Researcher: The target is a STAS domain-containing protein from Kineosporia: MSRDHQTSEPENDAPGDVVVLAQDDHTLVILHGEIDVRVSDELEYAGRFSIDAGRRTVMDVRHVTMMDSVGVSFVVRLAAGLRSTGAELLLQGPSRRVAELITLVGAGDLARWLPEEAQVADVSAGQS

The starting nanobody, numbered sequentially along its chain, is: QVQLVESGGGLVQAGGSLTLSCVASGRTSSIKTMGWFRQAPGKEREFVAAIIFIFGITNYADSVKGRFTISRDDAKNTVYLQMNSLKPEETAVYYCAAKKRASSRVNEGLFEYWGQGTQVTVSS

Backbone model:
């Protein structure tokens, strides 16, 4: 009954990360790594936070390495939810894969990609 | 798997300062967030501060914002809590906690690893 045979060990098959921050004039949602069902609760929290804030949301996807239908569905629902409140979703630094998926599901009508020169600074310093 | 060891607790006068340390050992590469909770006598354990490793993002309970600072020494797998302007009501056991997720959620149940706690006593 055991199925413990492995030809090689995967290095790190960790779930991705979802972080949401209130900024001065926008909400920042950061997606990192593999965005799939393993981060569904974090995505739900970030979505509720963003819509409740009622301001434009910048979603940073620069570090996304994989996104499946759960992640794409989240982007679509967040974009639609923000639009219904008069806010918008702005996408920053997408991987080619994320851009392809979003285009295929029609989310390009609900969200706008930030041009390279307008990208939000990388949040690397939380020093207080 | 992961062990967290707090240090730096003790007795301090109101208005004083204290720095707590938490050293993580074991399989620490899986940890993405560390933080501090505290439990005063007769009270529920409450969130104090957390740091999300990958982005250096810090989160504080409203009651300590501006007085406490959480920081991390990446090279030593150590997180610090600098506590300034301490008040007698901040007397508590302070617990280090860690989780495998980098997320803004700080619910106690999301933290998988816990230290034994260190006592902080703030006298008037």
């Amino acid at each position: 009954m055991s199925r413990d045979h492995q030809t090689s060990e995967p290095e790190n098959d960790a779930p991705g990360d979802v972080v949401v921050l209130a900024q001065d004039d926008h909400t920042l949602v950061i997606l990192h790594g593999e965005i799939d069902v393993r981060v569904s609760d974090e995505l739900e929290y970030a979505g509720r936070f963003s819509i409740d804030a009622g301001r434009r949301t910048v979603m940073d996807v620069r570090h996304v390495t994989m996104m499946d239908s759960v992640g794409v569905s989240f982007v679509v629902r967040l974009a639609a939810g923000l639009r219904s409140t008069g806010a918008e979703l702005l996408l920053q630094g997408p991987s080619r894969r994320v851009a392809e998926l979003i285009t295929l599901v029609g989310a390009g009508d609900l969200a706008r990609w930030l041009p390279e020169e307008a990208q939000v600074a990388d949040v690397s310093a939380g020093q207080s | 798997q992961v062990q967290l060891v707090e240090s730096g607790g003790g007795l301090v006068q109101a208005g004083g300062s204290l720095t707590l340390s938490c050293v993580a050992s074991g399989r620490t590469s899986s940890i993405k967030t560390m933080g501090w909770f505290r439990q005063a006598p007769g009270k529920e354990r409450e969130f104090v501060a957390a740091i999300i490793f990958i982005f250096g993002i810090t989160n504080y309970a409203d009651s300590v914002k501006g007085r406490f600072t959480i920081s991390r020494d990446d090279a030593k797998n150590t997180v610090y809590l600098q506590m300034n302007s301490l008040k007698p009501e901040e007397t508590a056991v302070y617990y280090c906690a860690a989780k495998k997720r980098a997320s803004s959620r700080v619910n106690e149940g999301l933290f998988e690893y816990w230290g034994q706690g260190t006592q902080v006593t703030v006298s008037s």

Modeller: All the structures and binding effects here come from computation rather than measurement.

Researcher: What does A102W+S104N do in the binder's CDR3?

Modeller: It comes out about level with the start, which stays the running best. W102 keeps alanine's backbone hydrogen bond to target D17 and reaches target H32, while N104 bonds to the backbone of target V20 as serine does. The binder's K32 loses its salt bridge to D17 and CDR2 loses some packing, so gains and losses may cancel.

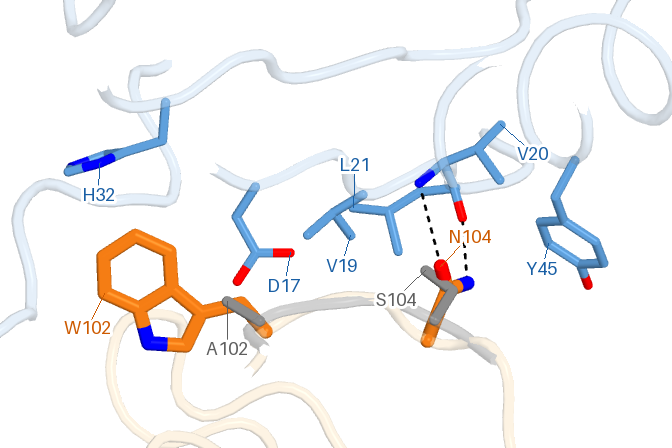
A102W+S104N near target D17, V20 and H32, with old side chains gray, new ones orange and target residues blue. In every panel, a dashed line is a polar contact in that particular model; the text goes by what most predictions agree on, which may be fewer bonds.

Researcher: And G56S+R101N, in CDR2 and CDR3?

Modeller: That is expected to hurt, and the mutant has no reliable placement on the target. In the running best, R101 lies against target P15, bonds to the backbone of R38 and forms a salt bridge with E42. Shorter, neutral asparagine probably cannot do all that. G56 has no lasting contact, but replacing it could also alter its loop.

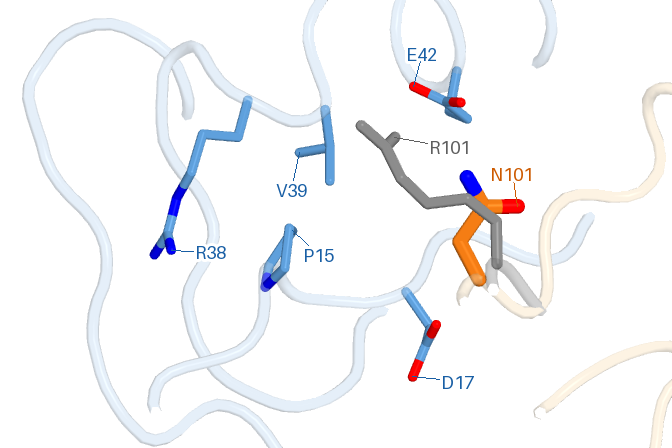
R101N beside target P15, R38 and E42.

Researcher: How about F55Y+R105K?

Modeller: The prediction is essentially unchanged, so neither edit is kept. In CDR2, F55 rests on target V19, I30 and H32. Tyrosine keeps I30 but otherwise meets V123 and H63, hydrogen bonding to the latter. In CDR3, K105 still lies against target Y45 but lacks arginine's salt bridge to E42. One polar contact may be offsetting another.

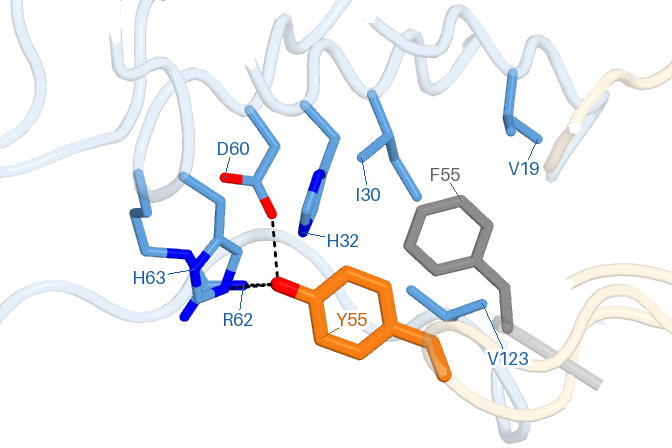
F55Y among target V19, I30, H32, H63 and V123.

Researcher: What happens with S104N+F111Y, both in CDR3?

Modeller: This mutant outperforms in silico and becomes the running best. The contacts don't explain why. N104 touches target V20 and bonds to its backbone just as serine does, and neither ring at binder position 111 has a steady hold on the target. Binder I57 even leaves target V123, and binder R105 loses its salt bridge to E42. Neither edit can be credited alone.

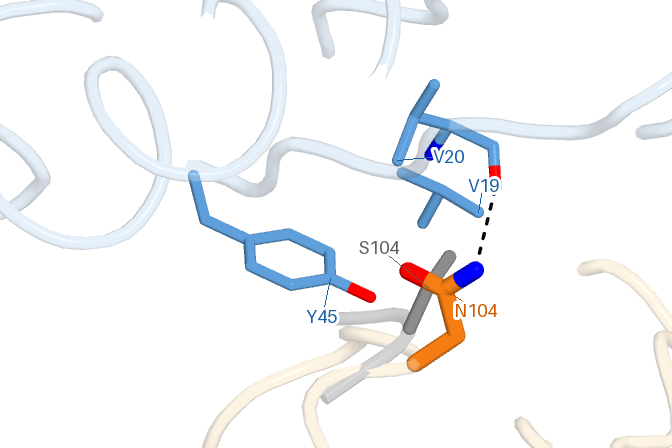
S104N near target V19, V20 and Y45.

Researcher: What about S103G by itself?

Modeller: It is predicted to destabilize the complex, and no dependable pose emerges. The binder's S103 only grazes V18 and V19 on a target strand, so little direct contact is at stake. Glycine may instead make this stretch of CDR3 too flexible to stay lined up with the strand.

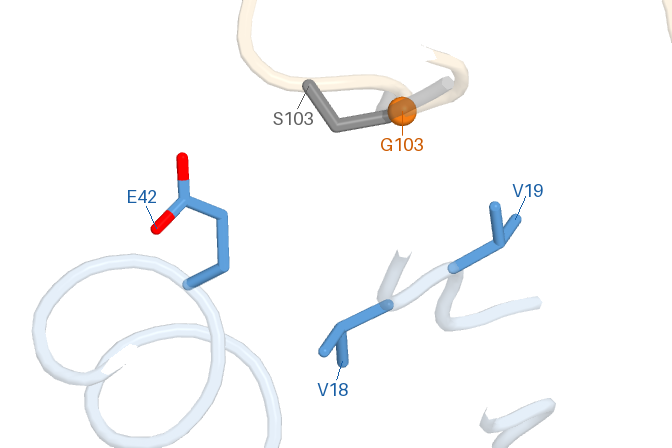
S103G beside target V18, V19 and E42.

Researcher: How does K32E+F53K fare?

Modeller: It comes out far behind in the prediction, with no convincing docked position. The binder's K32, in CDR1, forms a salt bridge with target D17, and glutamate would turn that attraction into repulsion. F53 has no stable target contact, though it may support CDR2, so either edit could contribute.

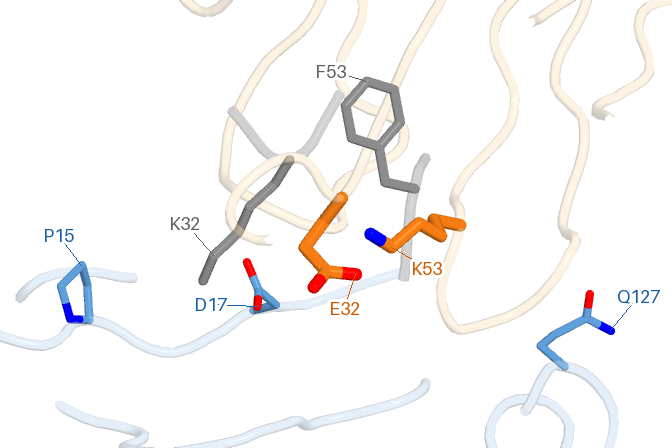
K32E+F53K with target P15, D17 and Q127.

Researcher: And I57V+A102F?

Modeller: The modelled interaction gets much weaker, and the binder's placement becomes uncertain. Valine shortens the CDR2 side chain that leans on target L21, while phenylalanine adds a ring where A102 sits against target D17. Bulk alone is a doubtful explanation, since the larger tryptophan is tolerated at 102 in an earlier mutant.

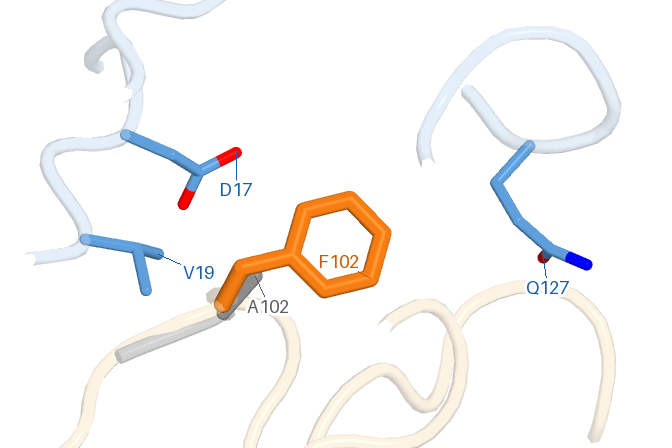
A102F near target D17 and V19.

Researcher: What does F55S+I57R do to CDR2?

Modeller: It is expected to hurt badly, and the prediction cannot settle on a pose. In the running best, F55 covers target V19, I30, H32 and S124, and I57 covers L21. A small polar residue and a charged one probably strip away much of this hydrophobic packing, though their separate effects are unknown.

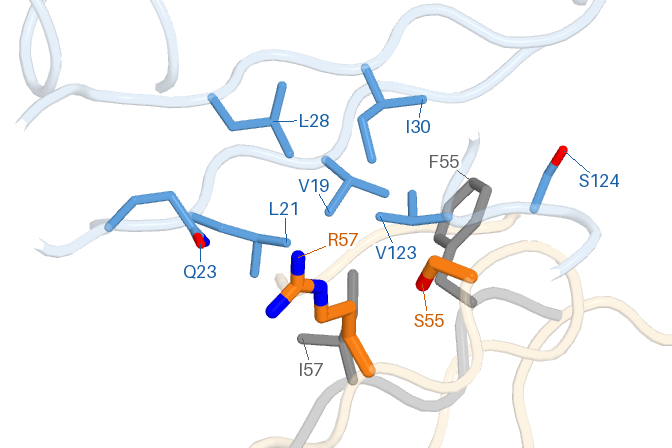
F55S+I57R facing target V19, L21, I30 and S124.

Researcher: How does F53Q+N104G compare?

Modeller: It underperforms by a wide margin in silico, with no trustworthy complex to inspect. Glycine removes the side chain of N104, which sits against target V20 and bonds to its backbone, and may also loosen CDR3. Losing the binder's F53 ring could matter indirectly, but that edit again has a partner.

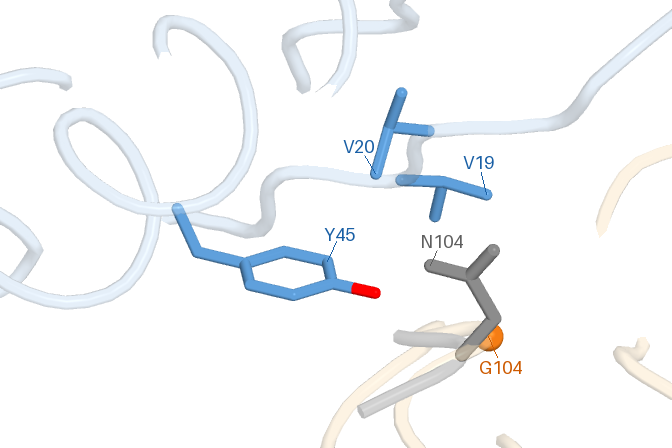
N104G next to target V19, V20 and Y45.

Researcher: What about F55R alone?

Modeller: The modelled interaction gets stronger, making this the running best. The pose shifts, and R55 gives up phenylalanine's contacts with target V19, H32 and S124. It keeps I30, adds V123 and forms salt bridges with D60 and D122, which apparently outweigh the like charge of nearby target R62. Binder I54 also reaches target D17, and binder R105 regains its salt bridge to E42.

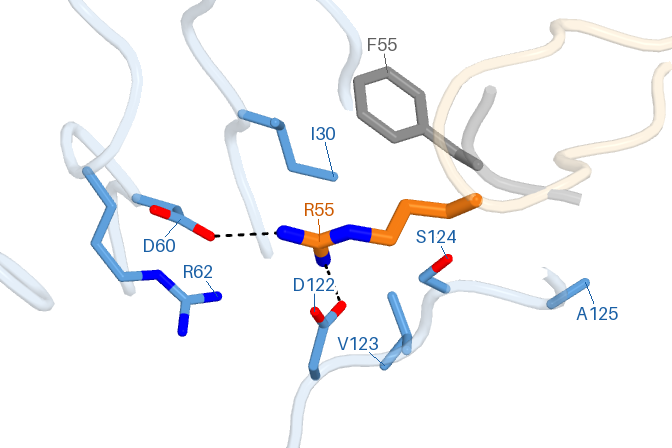
F55R among target I30, D60, R62, D122 and V123.

Researcher: And A102D?

Modeller: That is predicted to destabilize the complex severely, leaving no reliable pose. The binder's A102 sits against target D17 and bonds to it through its backbone. Aspartate there would put one negative charge beside another, a likely source of repulsion.

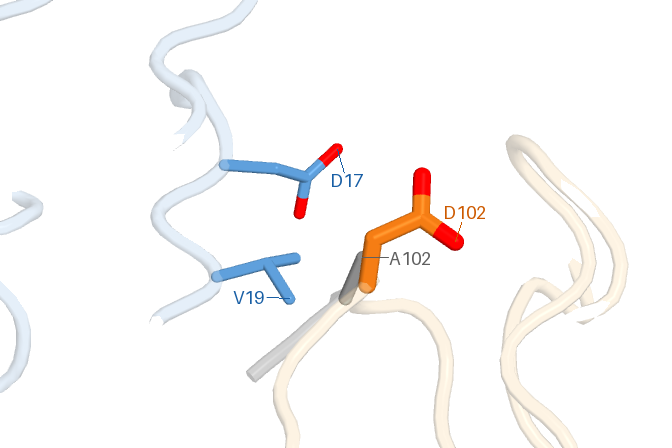
A102D beside target D17 and V19.

Researcher: What comes of A102I+N104L?

Modeller: This mutant falls far behind in the prediction, and its pose shifts. I102 touches target D17, V19 and H32 but lacks alanine's backbone hydrogen bond. N104 bonds to the backbone of target V20 and lies against V20 and Y45, whereas leucine merely brushes L21. The binder's K32 also loses its salt bridge to D17. New CDR2 contacts with target L28, H63 and Q92 seem unable to replace those polar anchors.

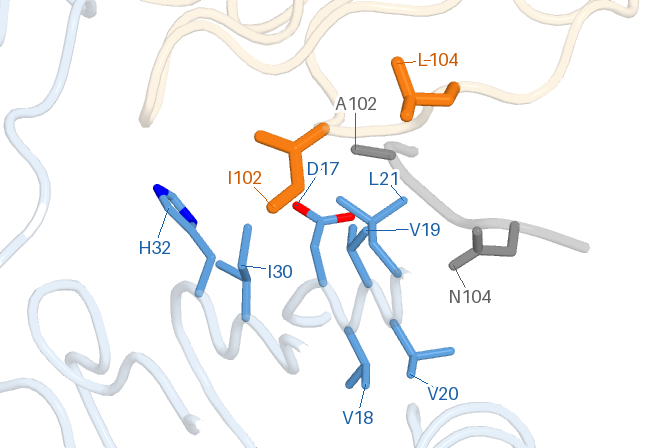
A102I+N104L along target D17, V19, V20, L21 and H32.

Researcher: How about R101Y+S103T?

Modeller: The pair is expected to help and is carried forward as the running best. The pose moves, with Y101 lying against E42 and Y45 on a target helix, in place of arginine's links to P15, R38 and E42. Where S103 makes only glancing contact, T103 bonds to the backbone of target V20 and fits against V20 and Y45. Binder A102 loses its bond to target D17 and meets V19. Threonine offers both a hydroxyl and a methyl group, which plausibly suits this spot between strand and helix, though the credit belongs to the pair.

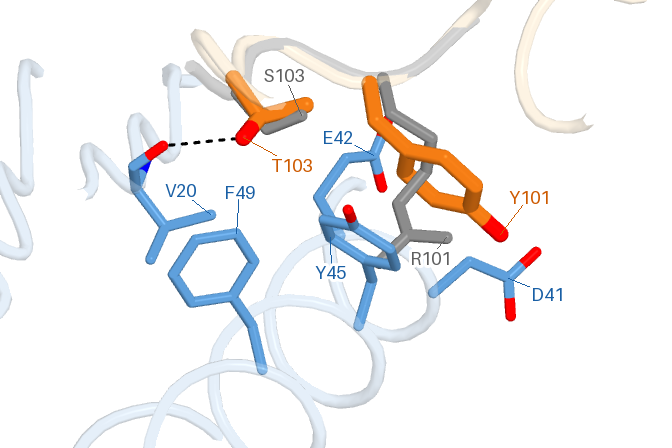
R101Y+S103T near target V20, E42 and Y45, with the old binder laid onto the new pose.

Researcher: What does R55F+R105D do on that background?

Modeller: It comes out ahead in the prediction and takes over as the running best. Position 55 trades arginine's polar links to target H63, D122, V123 and A125 for phenylalanine's packing on V19, I30, H32 and S124. D105 keeps arginine's contact with target F49 and adds a hydrogen bond to Y45. Binder T103 now bonds to Y45 too, N104 pairs backbone to backbone with target V20, and I57 returns to target L21. Since F55R is favored earlier, either the preference at 55 depends on CDR3 or R105D supplies the gain.

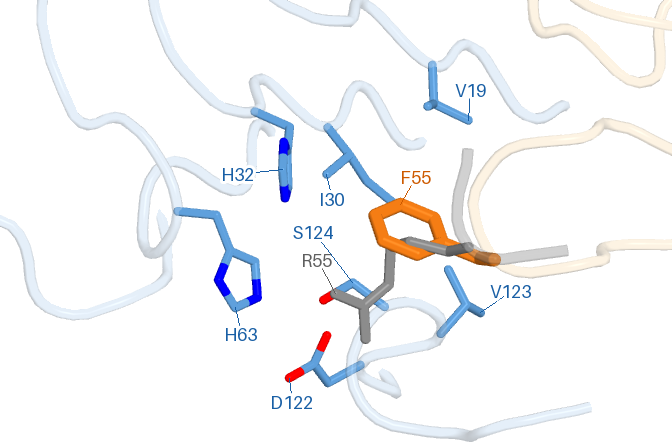
R55F among target V19, I30, H32, D122 and S124.

Researcher: And K32R+A102G?

Modeller: It makes little predicted difference, so the running best stands. The binder's R32 preserves the salt bridge to target D17 and adds a bond to the backbone of G16. G102 keeps the backbone pairing with target V20 but loses alanine's contact with V19, which binder I52 picks up. Binder N104 loses its backbone pairing with V20 and its packing against A22, so the changes may balance.

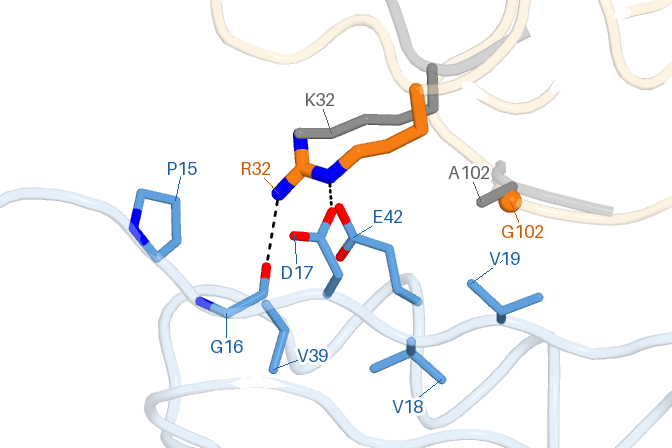
K32R+A102G near target G16, D17 and V19.

Researcher: What about L110F in CDR3?

Modeller: It performs about the same in silico and is not kept. Leucine and phenylalanine both rest against target Y45, and the ring finds no new partner. Either hydrophobic side chain seems sufficient.

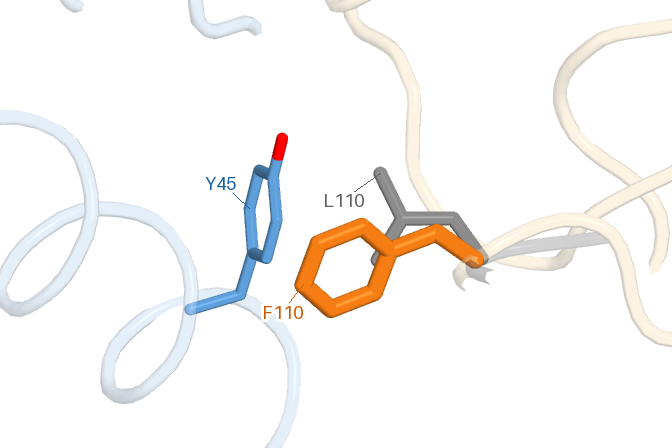
L110F against target Y45.

Researcher: How does K32D+G56N fare?

Modeller: The modelled interaction gets far weaker, and no credible pose remains. Aspartate replaces the binder lysine that pairs with target D17, probably setting like charges against each other. G56 has no persistent target contact, but asparagine could disturb CDR2, so the charge reversal may not be the whole cause.

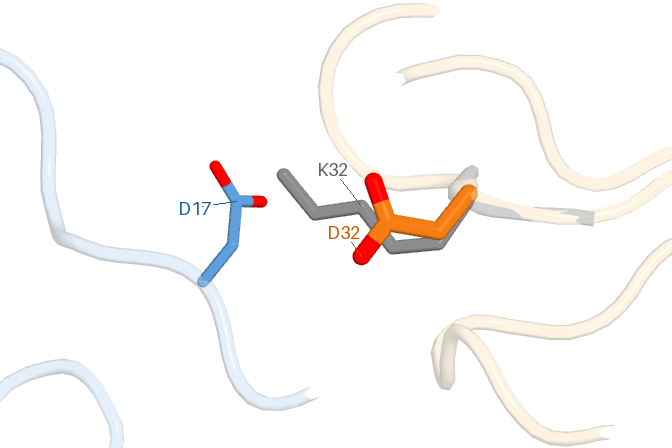
K32D beside target D17, with the mutant laid onto the earlier design's pose.

Researcher: Which design is best overall?

Modeller: The one reached with R55F+R105D. It comes out far ahead of the start in the prediction, with a confidently modelled interface. It carries R101Y+S103T+S104N+R105D+F111Y, and position 55 is back to phenylalanine.

Its sequence is: QVQLVESGGGLVQAGGSLTLSCVASGRTSSIKTMGWFRQAPGKEREFVAAIIFIFGITNYADSVKGRFTISRDDAKNTVYLQMNSLKPEETAVYYCAAKKYATNDVNEGLYEYWGQGTQVTVSS

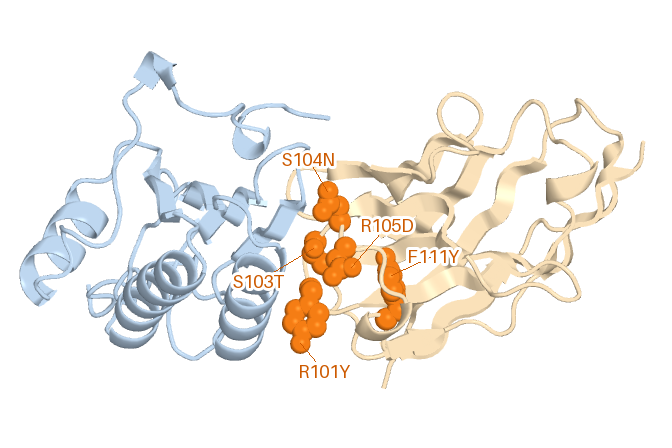
The whole final complex, with the target pale blue, the binder pale orange and side chains that differ from the start as orange spheres.

Researcher: So what does this target want from a binder?

Modeller: The predictions favor a CDR3 that hydrogen bonds along the target strand at V20 and A22 while covering the neighboring helix. Binder A102 and N104 pair with the backbone of V20, and small polar side chains such as T103 and N104 suit this stretch. On the helix, target Y45 takes packing from the binder's aromatic Y101 and hydrophobic L110, plus hydrogen bonds from T103 and D105. Binder D105 also touches target F49, and K100 forms a salt bridge with target D41.

They also favor lysine or arginine at binder position 32, facing target D17, and hydrophobic CDR2 residues, with I54, F55 and I57 covering target V19, L21, I30, H32 and V123. Arginine at 55 is an alternative in a pose that reaches target D122.

The clearest things to avoid are aspartate at binder position 102 and glycine at 103. Acids at 32, glycine or leucine at 104, the combination F55S+I57R and replacements of F53 or G56 are also disfavored, although the evidence for those comes only from paired edits.